# Reading a minibinder's interface with WhiB

The target is the Streptomyces transcriptional regulator WhiB: MTAALHDLMTRTEGLSCRTDPEPFFSPNATDRQYAARQCHACPLLLACQHHALATGEQHGVWGGVDFEARAMGCGTERGYQIHIRRKESICPRCQSAHDEAVEANRRQLLAEAHRAGGTTRGYWMHRRLGEEACVKCKRAQARKSKERRERAHAGVVVLPSSDPLNGPQGPVQRLPLAA

The starting binder has 94 residues: SKEEELEKLQKELEPVIENLEDALEDSRDPKDDTDIDQQILRDAFLNPDSKLSDEEKEAVLRSIFDKYTLPEDDFKGYVRFLKSFKEKEEKILS

In silico complex, binder last:
Amino acid sequence: MTAALHDLMTRTEGLSCRTDPEPFFSPNATDRQYAARQCHACPLLLACQHHALATGEQHGVWGGVDFEARAMGCGTERGYQIHIRRKESICPRCQSAHDEAVEANRRQLLAEAHRAGGTTRGYWMHRRLGEEACVKCKRAQARKSKERRERAHAGVVVLPSSDPLNGPQGPVQRLPLAA
Amino acid sequence: SKEEELEKLQKELEPVIENLEDALEDSRDPKDDTDIDQQILRDAFLNPDSKLSDEEKEAVLRSIFDKYTLPEDDFKGYVRFLKSFKEKEEKILS
């Protein structure tokens, strides 16, 4: 396979990896992303991928795949944390994996809140998931907001966050004076 | 005295910031380092030696609200409160 790929590359004209090889093995992930995009038009795309997978490549871009990032564990929560630790841009695959993990954890917290009959934490988890809070969680938040108002001084309780168009005393749309 | 008036005014701000800290704790994901975010709030708004401009303080507030997905109406309410607070502070100092 390796000899066959080398033969094919030698006979194929216009390969970006031959005319501009530096981005393909760059330590810079942005350079490797550029290189990977160039591979999408390459007639040897799948042959390159198969070669890299078969030989266990851990560096460079092969057949549109960034094997350097793959070796780092990109596309996982661990890869996300590695990007953070190195203080570098988080790649889209790691960002997606992180977002999925966060969503899963938030849904577990919602399940716990609902088993407890609705909680303020459940109310906020509904919001962070971009969904309407259930009635039980709305009531829990409203009760906490009411308790905070009753303990605070009047000036603090009537924070400007209570806009002039406030609806009736509803739990969920007020600044939790709180906040 | 002006010092006593400023101290009383500052005591009005503390519960407002504490309520925001509570909202962060209520809304946190398990992996959030909420202690650090709460300290950032205290340093920005409750530290008398803070050198942050009004725009920088609002940016801190924006960043915290975005991170914890807090409601936009609540953000606007905090901004209005903090502007009113600063106007009172300047009046005492004038």

The site centers on WhiB's W124 and the arginines around it, R121, R127, R128 and R148. The binder meets them with the end of helix 1, the loop that follows, and a second loop after helix 3.

All structures and binding effects here are computed, not measured. Each mutant is compared with the parent sequence, the best design so far, and mutations always name binder residues.

## Helix 1 and the two loops

Binder N19 grazes the target, D26 forms a salt bridge with target R148, and P71 rests on target W124 and R127. What happens to binding with N19->M/D26->E/P71->D?

Result: Predicted binding decreases. No reliable binding arrangement emerges, and the three effects cannot be separated.

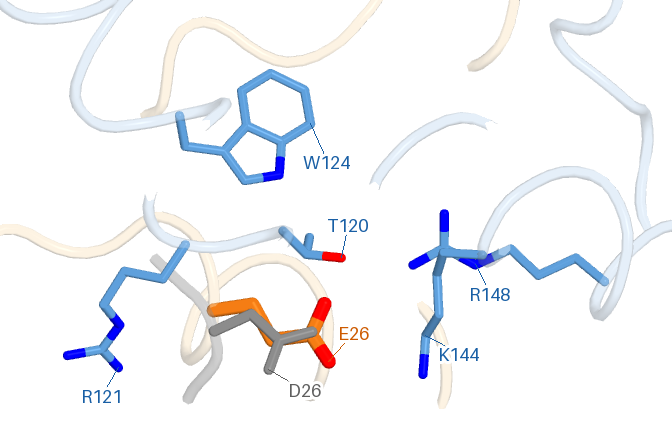
D26->E near target R121, W124 and R148, with the old side chain gray, the new one orange and target residues blue. In every panel, a dashed line is a polar contact in that particular model; the text counts only contacts that most of the models share.

Binder K31 and D32 form salt bridges with target E77 and R128, respectively. In what direction, if any, does N19->D/K31->R/D32->S move binding?

Result: Downward, in the prediction. The mutant's placement is uncertain, though removing an acidic partner of R128 may contribute.

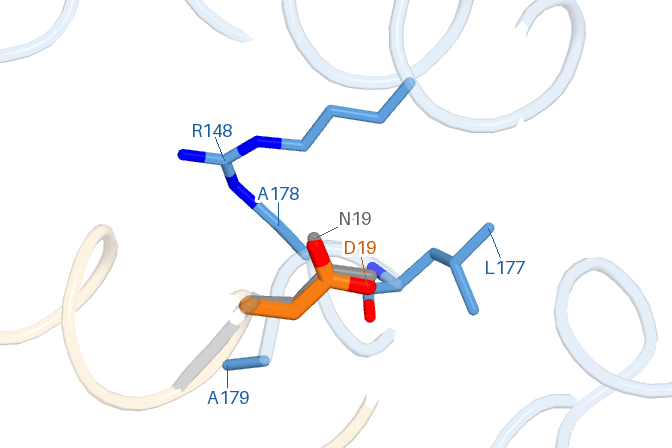
N19->D, overlaid on the parent's pose, near target R148 and A179.

Binder R28 makes a backbone hydrogen bond with target R121. Is R28->S tolerated without loss of affinity?

Result: No, predicted affinity falls, and no convincing complex forms. Serine could make a backbone bond too, so that contact does not explain the loss.

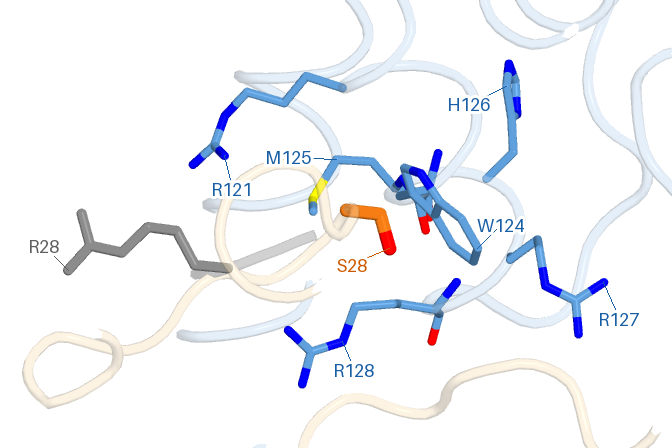
R28->S, overlaid on the parent's pose, near target R121 and M125.

Binder K31 pairs with target E77, K67 has a backbone hydrogen bond with target R128, and D74 only skims the surface. Does K31->Q/K67->N/D74->A make the association less stable?

Result: Yes, the computed association is less stable. Three charges disappear together, and without a dependable structure the cause stays open.

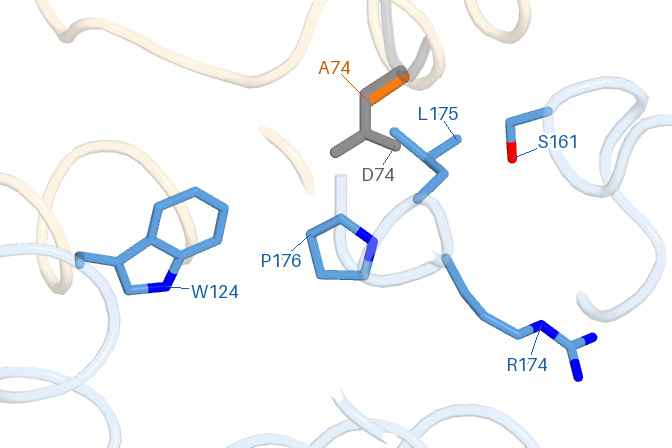
D74->A, overlaid on the parent's pose, near target W124 and S161.

Binder S27 lies against target W124 and makes a backbone hydrogen bond with target R128. Does S27->G strengthen, weaken or preserve binding?

Result: It weakens binding, by this prediction, and leaves the docking uncertain. Glycine offers W124 no side chain and may loosen the end of helix 1.

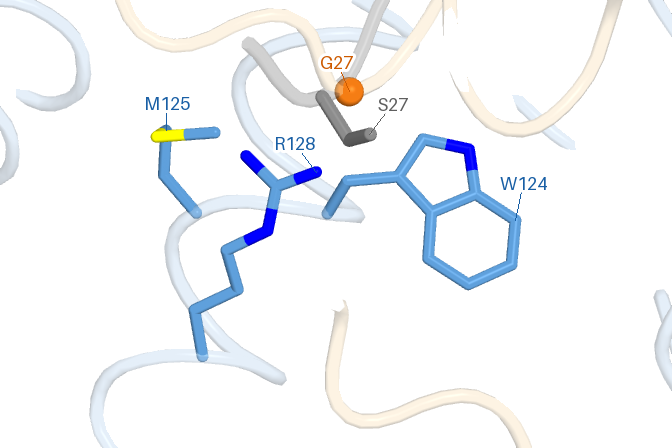
S27->G beside target W124, M125 and R128.

Binder A23, in helix 1, just reaches target R148 and A179. What happens to binding with A23->I?

Result: Predicted binding increases greatly, and this mutant becomes the parent sequence. I23 settles against target W124, probably because its larger hydrocarbon side chain can cover part of the indole ring. The binder shifts, so its T69 gains contact with target R127 and its D74 with target S162, while its D29 and T69 each lose a polar bond to target R128.

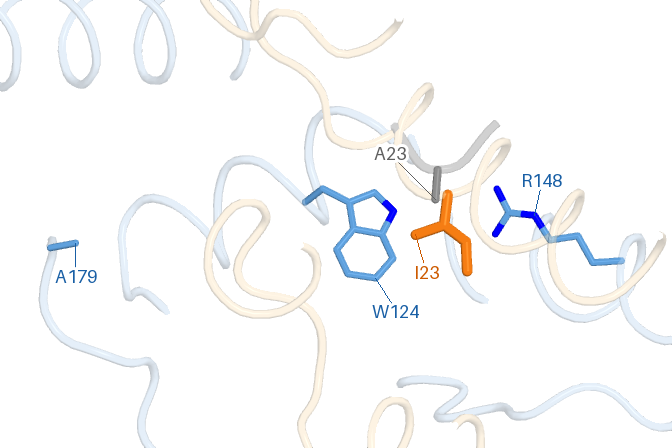
A23->I with target W124, R148 and A179.

With binder I23 now on target W124, in what direction, if any, does I23->E move binding?

Result: Sharply downward, as modelled. E23 still meets W124, suggesting that the contact needs to be nonpolar: a carboxylate is costly to shield from water. The binder also shifts, bringing its R28 near the like charge of target R121.

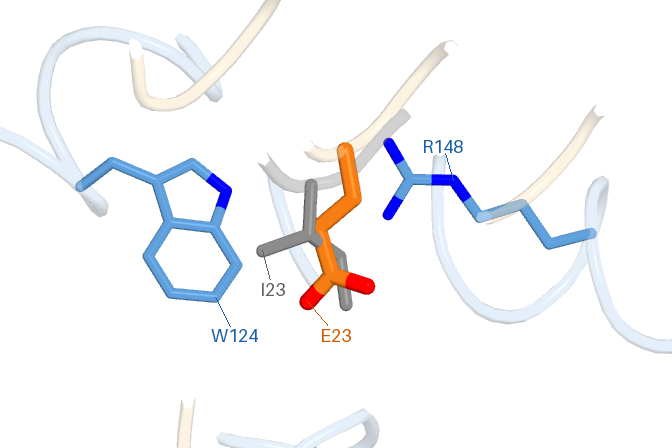
I23->E beside target W124 and R148.

## Around target P160

Binder V16, in helix 1, leans on target P160. Is V16->A tolerated without loss of affinity?

Result: Yes, predicted affinity is about unchanged, and the parent sequence stays. A16 has no lasting target contact, while binder E12 and D73 pick up target L177 and Q169. The valine's contact appears dispensable or compensated.

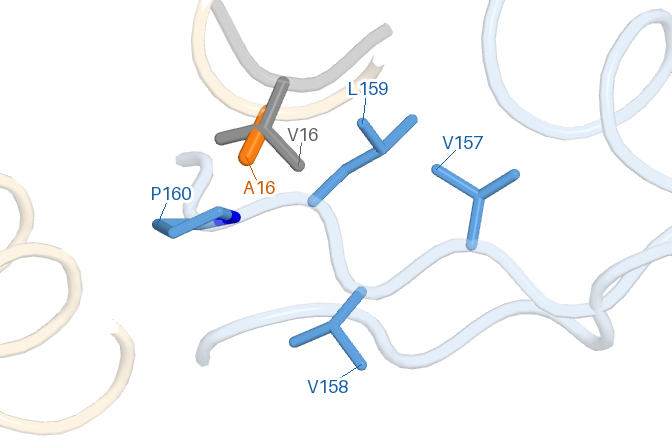
V16->A near target V157, L159 and P160.

Binder G77, in helix 4, hardly meets target P160. Does G77->N make the association less stable?

Result: No, computed stability is about the same, and the mutation is not kept. N77 touches P160 and hydrogen-bonds to its backbone, perhaps only replacing bonds to water.

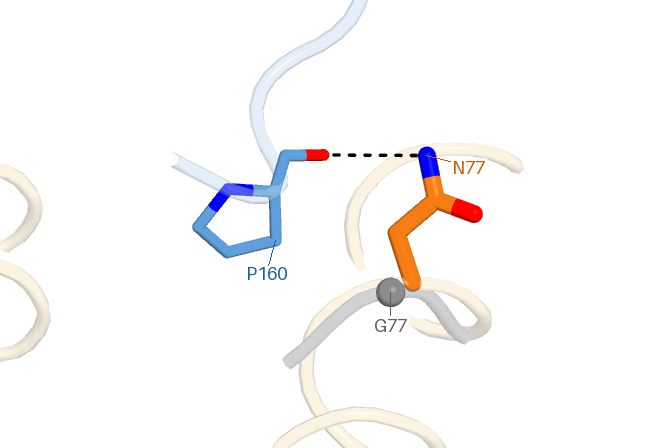
G77->N beside target P160.

## Around target W124

Binder S27 and P71 both touch target W124, and R28 has its backbone bond with target R121. Does S27->W/R28->E/P71->W strengthen, weaken or preserve binding?

Result: It greatly weakens predicted binding, with no trustworthy placement. Two tryptophans may crowd W124, but the charge reversal could also matter.

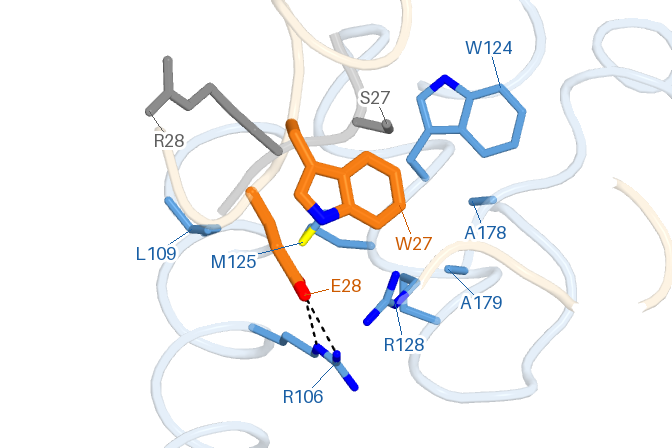
S27->W and R28->E near target R106, W124 and R128.

Binder S27 sits against target W124, with a backbone bond to target R128. What happens to binding with S27->A?

Result: Predicted binding increases, and A27 joins the parent sequence. Both contacts persist. Alanine probably suits the helix and the neighboring ring better than serine, which fits the poorer showing of flexible glycine and, less directly, of the mutant carrying bulky tryptophan.

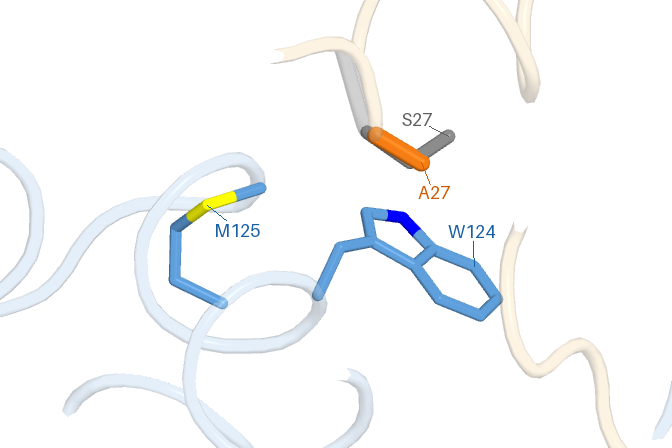
S27->A beside target W124 and M125.

## The flanks of the site

Binder P15 brushes target V157 and L159, K31 contacts target E77 and V102, and T69 lies along target R127 and R128. In what direction, if any, does P15->I/K31->Y/T69->D move binding?

Result: Upward, in the prediction, and all three mutations carry forward. I15 rests on V157, and Y31 trades the E77 salt bridge for a fit against target H98, A101, V102 and N105. D69 keeps a backbone bond with R127 and places a negative charge near R128. Broader packing, charge complementarity and removing a helix proline may each help, but none is tested alone.

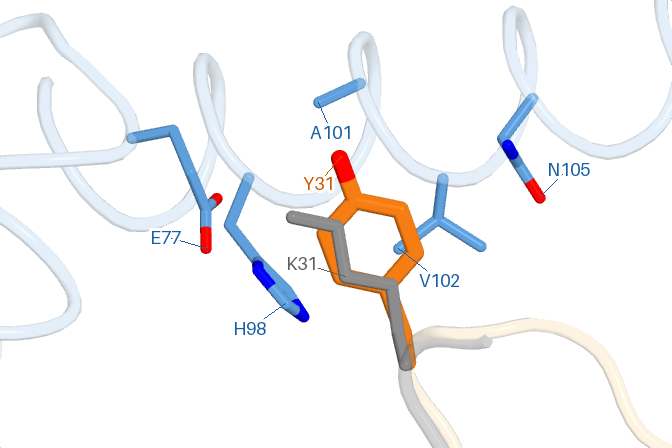
K31->Y with target E77, H98, A101, V102 and N105.

Binder N19 now lies against target L159. Is N19->D tolerated without loss of affinity?

Result: Yes, with expected affinity about unchanged, so the parent sequence keeps N19. D19 retains L159 and adds a salt bridge with target R148 and a hydrogen bond to target S161. Binder D22 loses its own bridge to R148, so the gain may be largely an exchange.

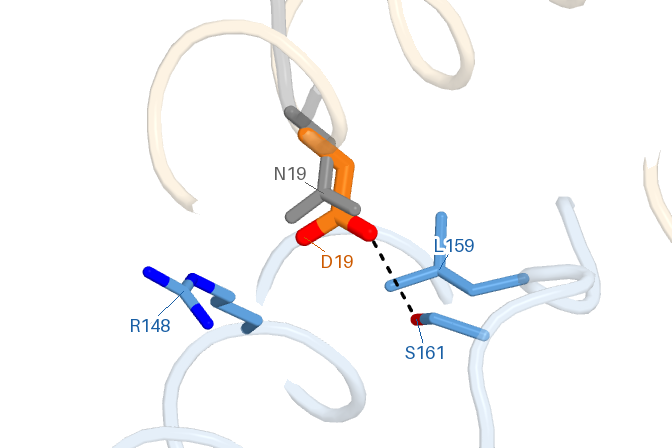
N19->D among target R148, L159 and S161.

Binder D73, in helix 4, has no persistent target contact. Does D73->S make the association less stable?

Result: No, modelled stability is much the same, and D73 stays. Although binder F81 now reaches target P160, S73 also finds no steady partner, which probably explains the indifference.

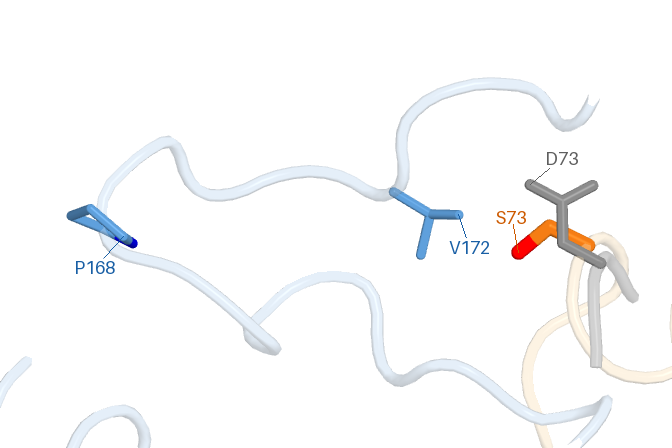
D73->S with target P168 and V172.

Binder Y68, at the end of helix 3, only grazes target R128. Does Y68->P strengthen, weaken or preserve binding?

Result: It weakens binding severely, by this prediction. P68 makes no lasting contact, the binder shifts, and its K67 and D69 lose their backbone bonds with target R128 and R127. Proline, rigid and lacking an amide hydrogen, probably distorts the backbone that positions these neighbors.

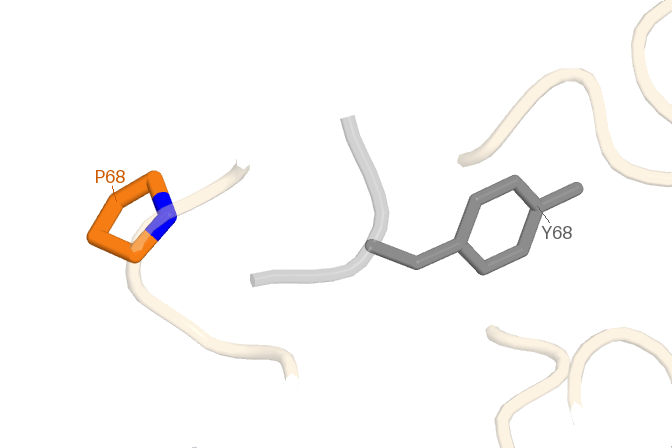
Y68->P, with the parent overlaid on the mutant's pose and no target residue close enough to draw.

Binder I15 touches target V157, Y31 covers the patch around target V102, and D69 meets target R127 and R128. What happens to binding with I15->G/Y31->K/D69->G?

Result: Predicted binding decreases steeply. G15 loses V157, K31 returns to target E77, and G69 keeps only the backbone bond with R127. Lost packing and added flexibility are plausible causes, though each mutation's share is unknown.

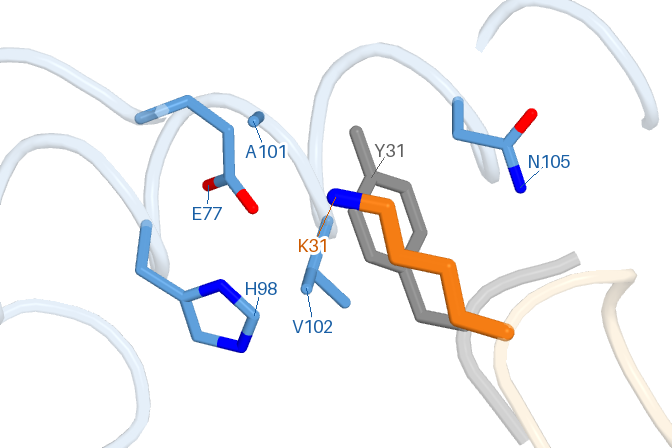
Y31->K with target E77, H98, A101, V102 and N105.

## What WhiB wants from a binder

The best design overall carries P15->I/A23->I/S27->A/K31->Y/T69->D. It is predicted to bind far better than the start, with a confidently modelled interface.

Its sequence is: SKEEELEKLQKELEIVIENLEDILEDARDPYDDTDIDQQILRDAFLNPDSKLSDEEKEAVLRSIFDKYDLPEDDFKGYVRFLKSFKEKEEKILS

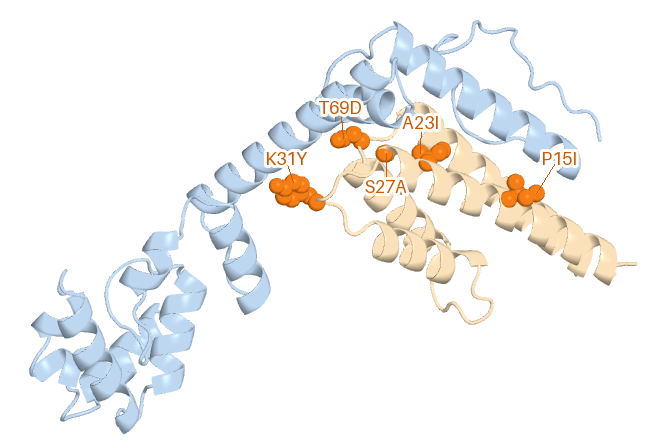
The final complex, with the target pale blue, the binder pale orange and side chains that differ from the start as orange spheres.

The predictions favor a nonpolar surround for target W124: a branched hydrophobic side chain at binder position 23 and a small, helix-friendly alanine at 27, alongside L70 and P71. Positions 23 and 27 have the clearest support, since single mutations isolate their effects.

Around this center, the favored design meets positive charge with acids. Binder D22 and D26 pair with target K144 and R148, D29 with target R106 and R128, and D32 with target R128. On the flanks, the predictions favor hydrophobic I15, aromatic Y31 and acidic D69 in the binder, though only as a group. Extra polar contacts from binder positions 19 and 77 bring no clear predicted gain.

The predictions disfavor glutamate at binder position 23, glycine at 27, serine in place of R28, and proline at 68, where neighboring backbone holds target R127 and R128. Large aromatics at binder positions 27 and 71 are also suspect, although that evidence comes from one combined mutant.